# Engineering a nanobody against a DUF1488 protein

The surface covered by this nanobody is built from short helical stretches and adjoining loops of a DUF1488 domain-containing protein from an unclassified Nitratireductor. It mixes small and nonpolar side chains with exposed backbone and a few charged groups. All structures and binding effects described here come from computation rather than experiment.

Target sequence: MMVLDFPNKARSYDRNRRCVRFLGYDGLFEVSFFVQANALVSTENGINEGELLQVFDGARGTVYDAARKVYARGRQAAYLVTAKDF

Starting nanobody (VHH): QVQLQESGGGLVQAGGSLRLSCAVSGISVSRAIMYWYRQAPGKQRELVAIIFSNGNTVYADSAKGRFTISRDNTKNTVYLQMDNLKPEDTAVYYCNAKLGPPVYWGQGTQVTVSS

Structure prediction before any mutation:
Amino acid sequence: MMVLDFPNKARSYDRNRRCVRFLGYDGLFEVSFFVQANALVSTENGINEGELLQVFDGARGTVYDAARKVYARGRQAAYLVTAKDF
Amino acid sequence: QVQLQESGGGLVQAGGSLRLSCAVSGISVSRAIMYWYRQAPGKQRELVAIIFSNGNTVYADSAKGRFTISRDNTKNTVYLQMDNLKPEDTAVYYCNAKLGPPVYWGQGTQVTVSS
Repeated sequence: MMVLDFPNKARSYDRNRRCVRFLGYDGLFEVSFFVQANALVSTENGINEGELLQVFDGARGTVYDAARKVYARGRQAAYLVTAKDF
Repeated sequence: QVQLQESGGGLVQAGGSLRLSCAVSGISVSRAIMYWYRQAPGKQRELVAIIFSNGNTVYADSAKGRFTISRDNTKNTVYLQMDNLKPEDTAVYYCNAKLGPPVYWGQGTQVTVSS
């Protein structure tokens, strides 16, 4: 039974990927996650990083639930959460 | 064809309330991420509130405790209840929908709060 948890609250904006990077843990194994900025805020006129990270912090439960669904699809080196995953 | 039509804006005294509506056609609000944004003259557009497809909500700090986003899936409409309005809330308010890759915007509704 999968036990993916998110005890490490660190997150950062990855400008090149246009994603928020965050971490999950499958037991002792650190798992890298990204959520697209355009899944959280409007990005058509650029990205306000402060607004984006504030939204991420307020939506952590929703983002983590989406991340669990993406993770269950199969093993990858890193996992991408998009608007469709919500 | 997808359309978002905001309504409910107007002139209101400080301390008052308004309820904005965003009537949506062409997509289901229950399957989209729905947003309210606002833009005051000379300022960048800023997020006000989000309602995710699962019903979870997120608010900008400026809106917390005073504004409430909600939706009515049978009317396919999203609302922004704005209470204890302040002059700094004066802006054009925009409804925005994200359904996977497609993004849709309304034309906006003016809210003016007098002192």

Residues are numbered sequentially along each chain, not by an antibody scheme. In the starting complex, the nanobody's CDR2 lies over the target helix bearing V55, G58, A59 and T62, while CDR3 reaches target N38, A83 and K84. CDR1 and the framework meet target L40 and S42. Each mutant is made from, and compared with, the best design so far, called the parent.

## Mutant 1: G100S

G100, in the nanobody's CDR3, only grazes target A83 and K84. Replacing it with serine is predicted to impair binding. Serine makes the same marginal contacts, so these do not explain the loss. Glycine may allow a loop conformation that is harder to adopt with a side chain.

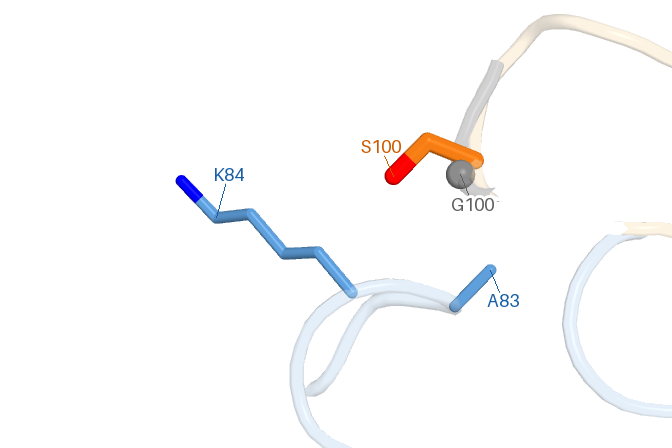
G100S beside target A83 and K84, with the old residue in gray, the new side chain in orange and target residues in blue. Here and below, any dashes link polar atoms that lie close in one sampled model; the discussion ignores those that don't recur across predictions.

## Mutant 2: L99K

The neighboring CDR3 residue, L99, has no lasting contact with the target. With lysine in its place, predicted affinity is essentially unchanged. Lysine also stays clear of the target, which probably explains why a charge is tolerated. The parent keeps its leucine.

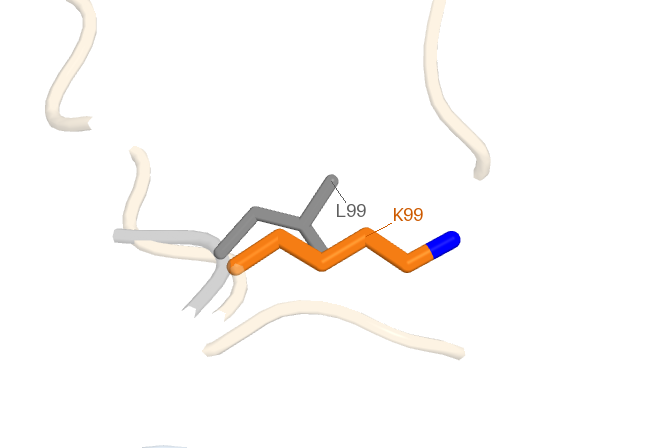
L99K, with no target residue near enough to be drawn.

## Mutant 3: V58H

V58, in CDR2, rests against target V55, G58 and A59. Histidine here is predicted to impair binding severely. The mutant has no reliably modelled binding position, so its contacts cannot be read. Glycine and alanine let a partner come very close to a helix, and a larger, polar ring probably cannot fit where valine does.

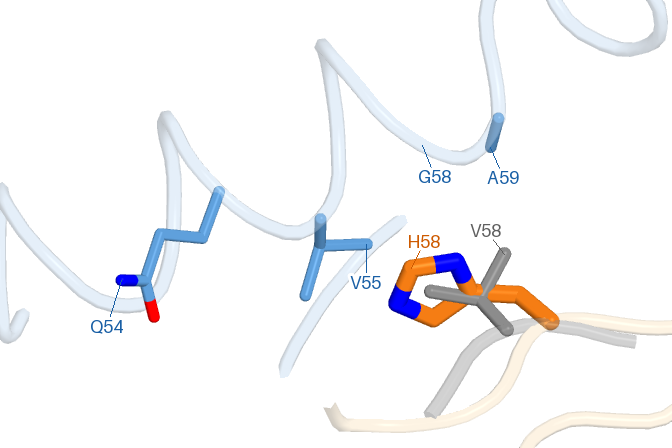
V58H with target Q54, V55, G58 and A59.

## Mutant 4: Y59D + K98R

Y59 in CDR2 brushes target Q54. K98 in CDR3 lies against target N38 and A83 and hydrogen-bonds to the N38 backbone. When they become aspartate and arginine, predicted affinity decreases.

R98 preserves the lysine's contacts, whereas D59 does not engage the target. Elsewhere, nanobody Y35 loses its packing with target L40, and nanobody L47 with target E51. The interface seems to loosen, but either substitution could be responsible.

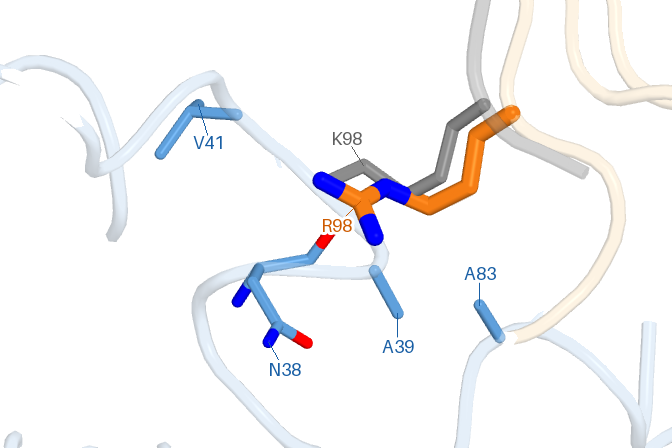
K98R with target N38, A39, V41 and A83.

## Mutant 5: V58L

Nanobody V58, seated on target V55, G58 and A59, now becomes leucine, which is also nonpolar but longer. Predicted affinity decreases sharply.

The nanobody shifts, and L58 meets target Q54 instead. Nanobody I33, Y35 and L47 lose their packing with target F86, L40 and E51, respectively. Together with the histidine result, this suggests that shape matters here as well as hydrophobicity: a little extra bulk can displace distant parts of the interface.

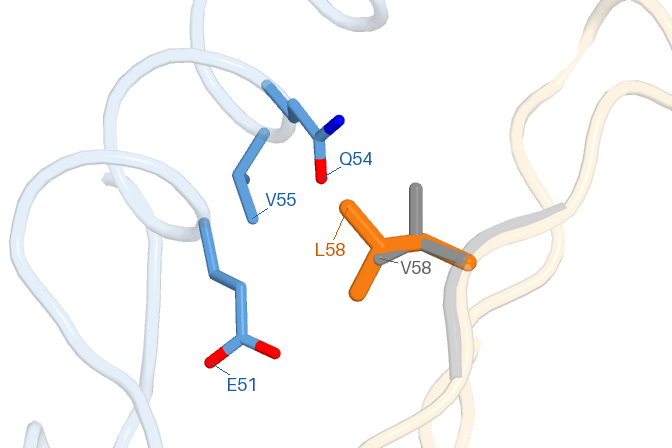
V58L with target E51, Q54 and V55, with the parent superimposed on the mutant's pose.

## Mutant 6: F52L + N54Y

Both positions are in CDR2. F52 contacts target L40, A59, T62 and F86, while N54 sits at the fringe of target T62. The pair of substitutions is predicted to impair binding greatly.

The nanobody docks differently, with L52 against target G58 and Y54 making no persistent contact. Loss of the broad aromatic ring is a plausible cause, although this mutant cannot separate it from the added bulk at position 54.

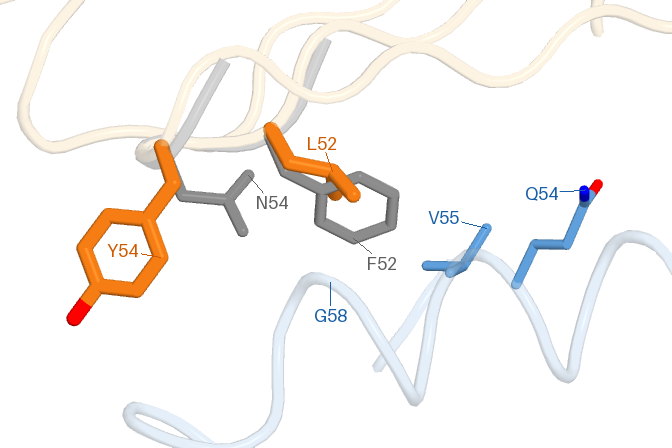
F52L + N54Y with target Q54, V55 and G58, with the parent overlaid on the new pose.

## Mutant 7: N54D + N96I

Nanobody N54, lightly touching target T62, becomes aspartate, and N96, a CDR3 residue without a regular target partner, becomes isoleucine. Predicted affinity decreases.

D54 now rests against target T62 and hydrogen-bonds to it, but also brings a negative charge close to target D65. I96 remains out of contact. Nanobody Y35 gains packing with target V41, while W105 loses it with target S42. Charge repulsion may outweigh the new hydrogen bond, though an indirect effect of N96I is also possible.

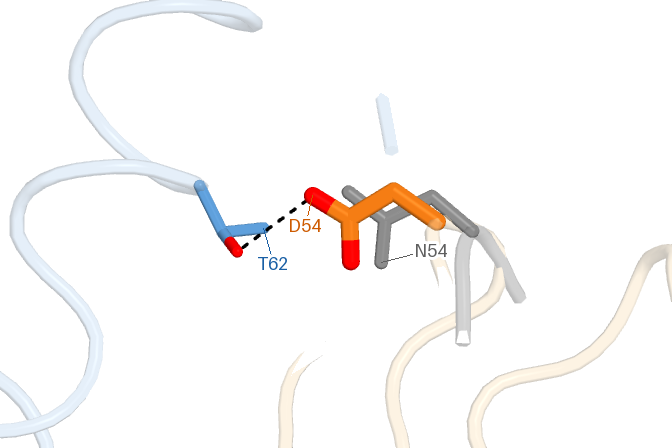
N54D beside target T62.

## Mutant 8: N56E + P101D

N56 in CDR2 hydrogen-bonds to target T62, and P101 in CDR3 leans against target K84. Making both acidic is predicted to improve binding, and this mutant becomes the parent.

E56 lies along target A59 and G61, keeps a hydrogen bond to T62, and adds bonds to the backbone of G61 and T62. D101 stays against target K84 and forms a salt bridge with it. Nanobody N54 gains a hydrogen bond to target T62, and K98 gains packing with target A39. Meanwhile, nanobody I33, F52 and S53 give up their contacts with target F86. The new polar interactions apparently more than compensate, but the gain cannot be assigned to either substitution alone.

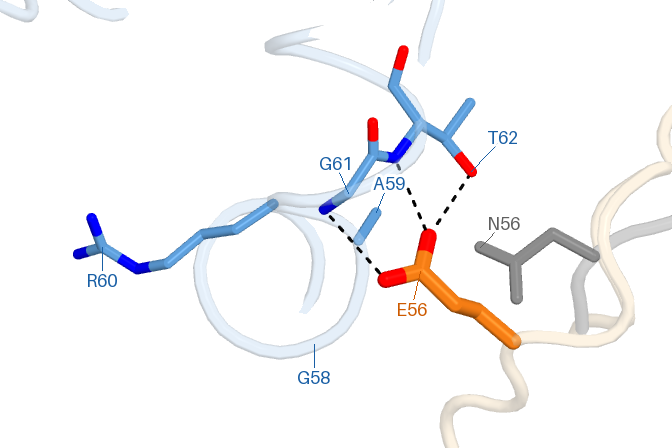
N56E with target G58, A59, R60, G61 and T62.

## Mutant 9: L99K + D101E

In CDR3, L99 still has no target partner, and D101 forms the salt bridge with target K84. With lysine and glutamate at these positions, predicted affinity increases, and both are carried forward.

K99 makes no stable contact. E101 lies against target K84 without the salt bridge, and nanobody K98 loses its packing with target A39, so the contacts do not account for the gain. The neutrality of L99K in mutant 2 hints at a role for E101, but that comparison used a different parent.

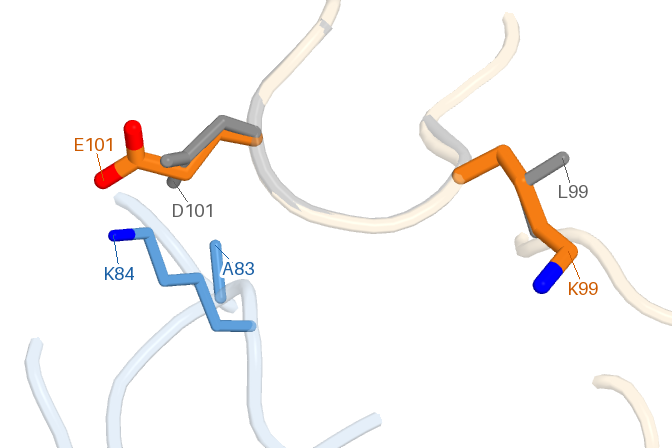
L99K + D101E with target A83 and K84.

## Mutant 10: T57I

T57 in CDR2 makes only glancing contact with target G58. Isoleucine is predicted to improve binding, and it joins the parent.

I57 has no sustained contact with the target, so any benefit is probably indirect. Isoleucine favors an extended backbone and might steady the strand that carries nanobody E56 and V58.

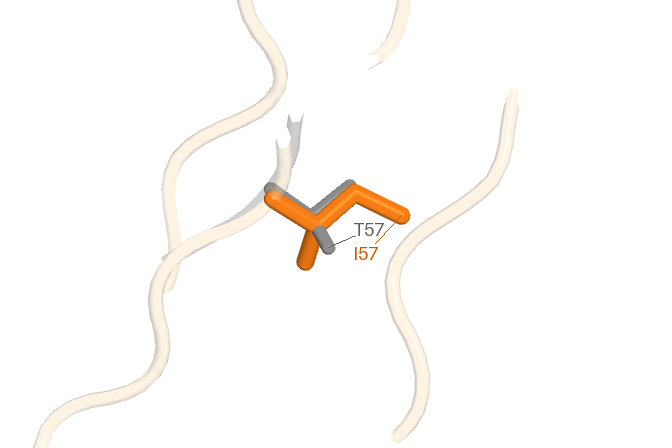
T57I, with no target residue within drawing distance.

## Mutant 11: Y59N + G100H

In the current parent, the backbone of nanobody Y59 hydrogen-bonds to target Q54, and G100 skims target A83, K84 and F86. Introducing asparagine and histidine is predicted to impair binding severely.

N59 retains the backbone bond, and nanobody L47 gains one to target E51. H100 settles against target K84, but nanobody E101 loses that contact and E56 loses its packing with target G61. Histidine may crowd out its neighbor, consistent with the preference for glycine in mutant 1. Removal of the tyrosine ring could also contribute.

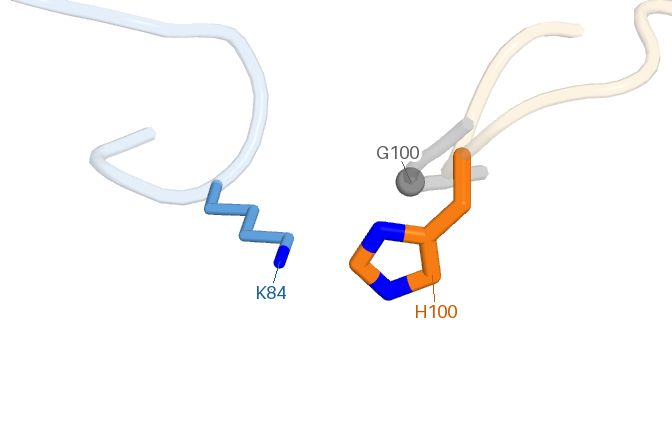
G100H beside target K84, with the parent superimposed on the mutant's pose.

## Mutant 12: F52M + V58A

Nanobody F52 now covers target A59 and T62, and V58 covers target V55 and G58. Changing them to methionine and alanine brings a large decrease in predicted affinity.

M52 reaches the same partners as phenylalanine, but A58 only brushes target Q54, V55 and G58. Nanobody L47 gains a backbone hydrogen bond to target E51. Alanine probably leaves space unfilled, and flexible methionine may be a poor substitute for a rigid ring; their separate costs are unknown.

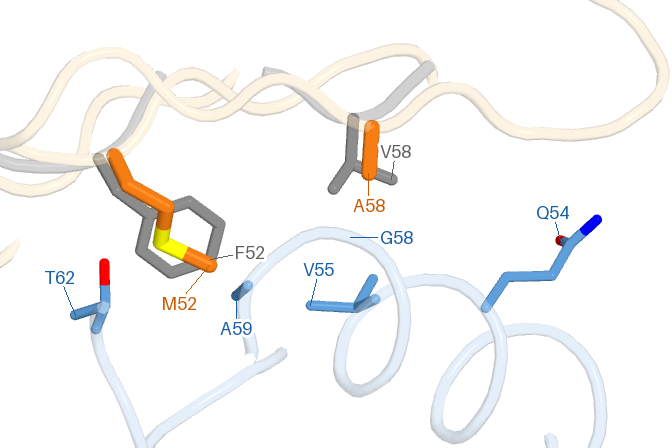
F52M + V58A with target Q54, V55, G58, A59 and T62.

## Mutant 13: F52L

Here leucine replaces nanobody F52, the ring over target A59 and T62, with no accompanying substitution. Predicted affinity decreases steeply.

L52 keeps contact with target A59 but loses T62, and a backbone hydrogen bond gained between nanobody L47 and target E51 does not make up for it. This isolates the cost of F52L and suggests that a smaller, branched side chain cannot span the helix as the flat ring does.

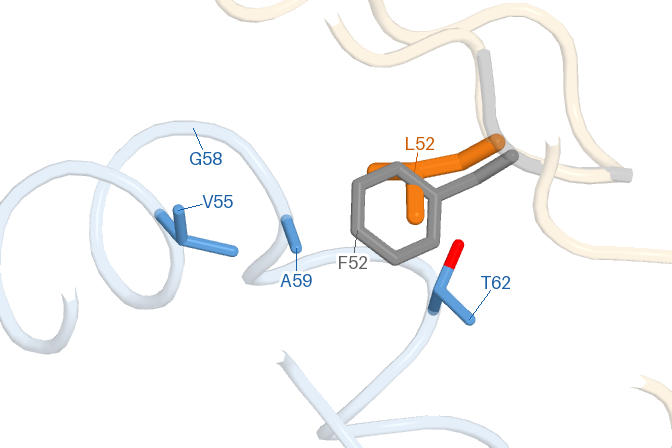
F52L with target V55, G58, A59 and T62.

## Mutant 14: F52G

Glycine removes the nanobody's F52 side chain from target A59 and T62 altogether. This is predicted to impair binding greatly.

G52 is left with faint contacts to target G58 and T62, and the nanobody shifts. Its Y35 loses packing with target L40, which K98 now meets, and its Y37 leaves target S42 to hydrogen-bond with E51. The ring therefore appears to help position the whole nanobody.

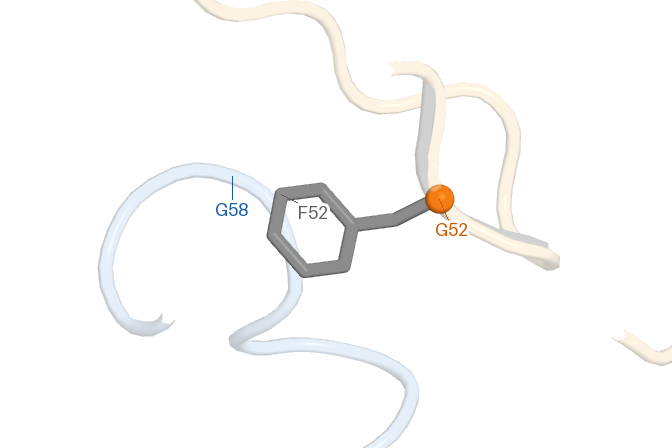
F52G near target G58, with the parent overlaid on the shifted pose.

## Mutant 15: S28A + E56D

S28 in CDR1 has no consistent target contact, whereas E56 in CDR2 lies along target A59 and G61 and hydrogen-bonds to G61 and T62. With alanine and aspartate, predicted affinity decreases markedly.

A28 remains out of contact. D56 loses the hydrogen bonds and merely grazes target G58, A59, G61 and T62. Aspartate has the same charge but is one methylene shorter, so insufficient reach is the likely explanation, although S28A is not tested separately.

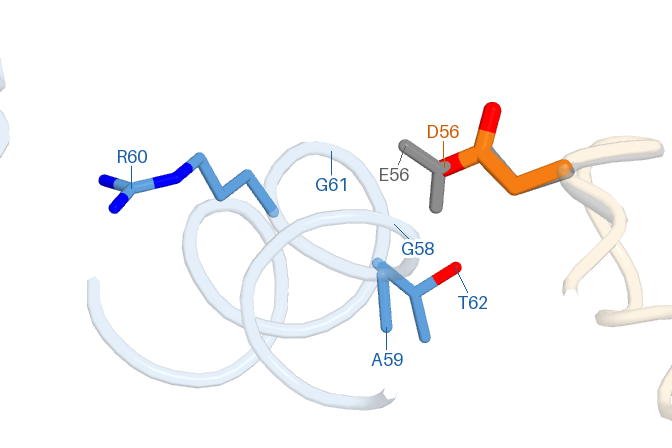
E56D with target G58, A59, R60, G61 and T62.

## Mutant 16: Y35R

Y35 in CDR1 rests against target L40 and hydrogen-bonds to its backbone. Arginine is predicted to impair binding strongly.

R35 keeps the hydrogen bond but lies against target V41 instead, and nanobody F52 gains contact with target V55. The bond alone is evidently not enough. A flexible, charged side chain probably suits this nonpolar spot less well than an aromatic ring.

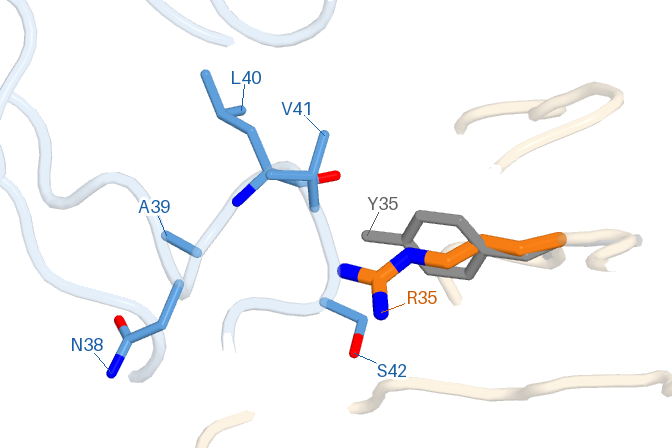
Y35R with target N38, A39, L40, V41 and S42.

## What the target favors

The best design is mutant 10, which carries N56E, T57I, L99K and P101E relative to the start. Its predicted affinity is far higher than that of the starting nanobody, and its interface is modelled with confidence.

Final nanobody: QVQLQESGGGLVQAGGSLRLSCAVSGISVSRAIMYWYRQAPGKQRELVAIIFSNGEIVYADSAKGRFTISRDNTKNTVYLQMDNLKPEDTAVYYCNAKKGEPVYWGQGTQVTVSS

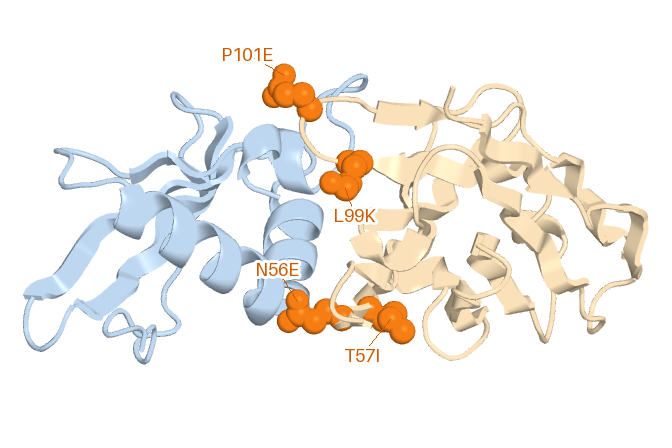
The final complex, with the target in pale blue, the nanobody in pale orange and the side chains that differ from the start as orange spheres.

The predictions favor a closely fitted CDR2 over the target helix from V55 to T62. Nanobody position 52 prefers phenylalanine across target A59 and T62, and position 58 prefers compact, nonpolar valine against target V55 and G58. Position 56 appears to need glutamate's reach to bond with target G61 and T62. Beside target L40, nanobody Y35 supplies both an aromatic face and a hydrogen bond. The best CDR3 pairs glycine at 100 with glutamate at 101, next to target K84. Isoleucine at 57 is favored and lysine at 99 accepted, although neither engages the target.

Other contacts complete the modelled interface without having been tested individually. Nanobody Y37 and K98 bond to the backbone of target S42 and N38, N54 bonds to target T62, and Y59 and D61 bond to target Q54. Nanobody Q44, L47 and I50 rest against target N45, E51 and V55, respectively, and nanobody R45 forms a salt bridge with target E44.

The predictions argue against extra bulk at nanobody position 58, loss of the ring at 52, arginine at 35 and a side chain at 100. With less certainty, since these substitutions came in pairs, they also disfavor alanine at 58, aspartate at 56, replacing Y59, and a negative charge at 54 close to target D65.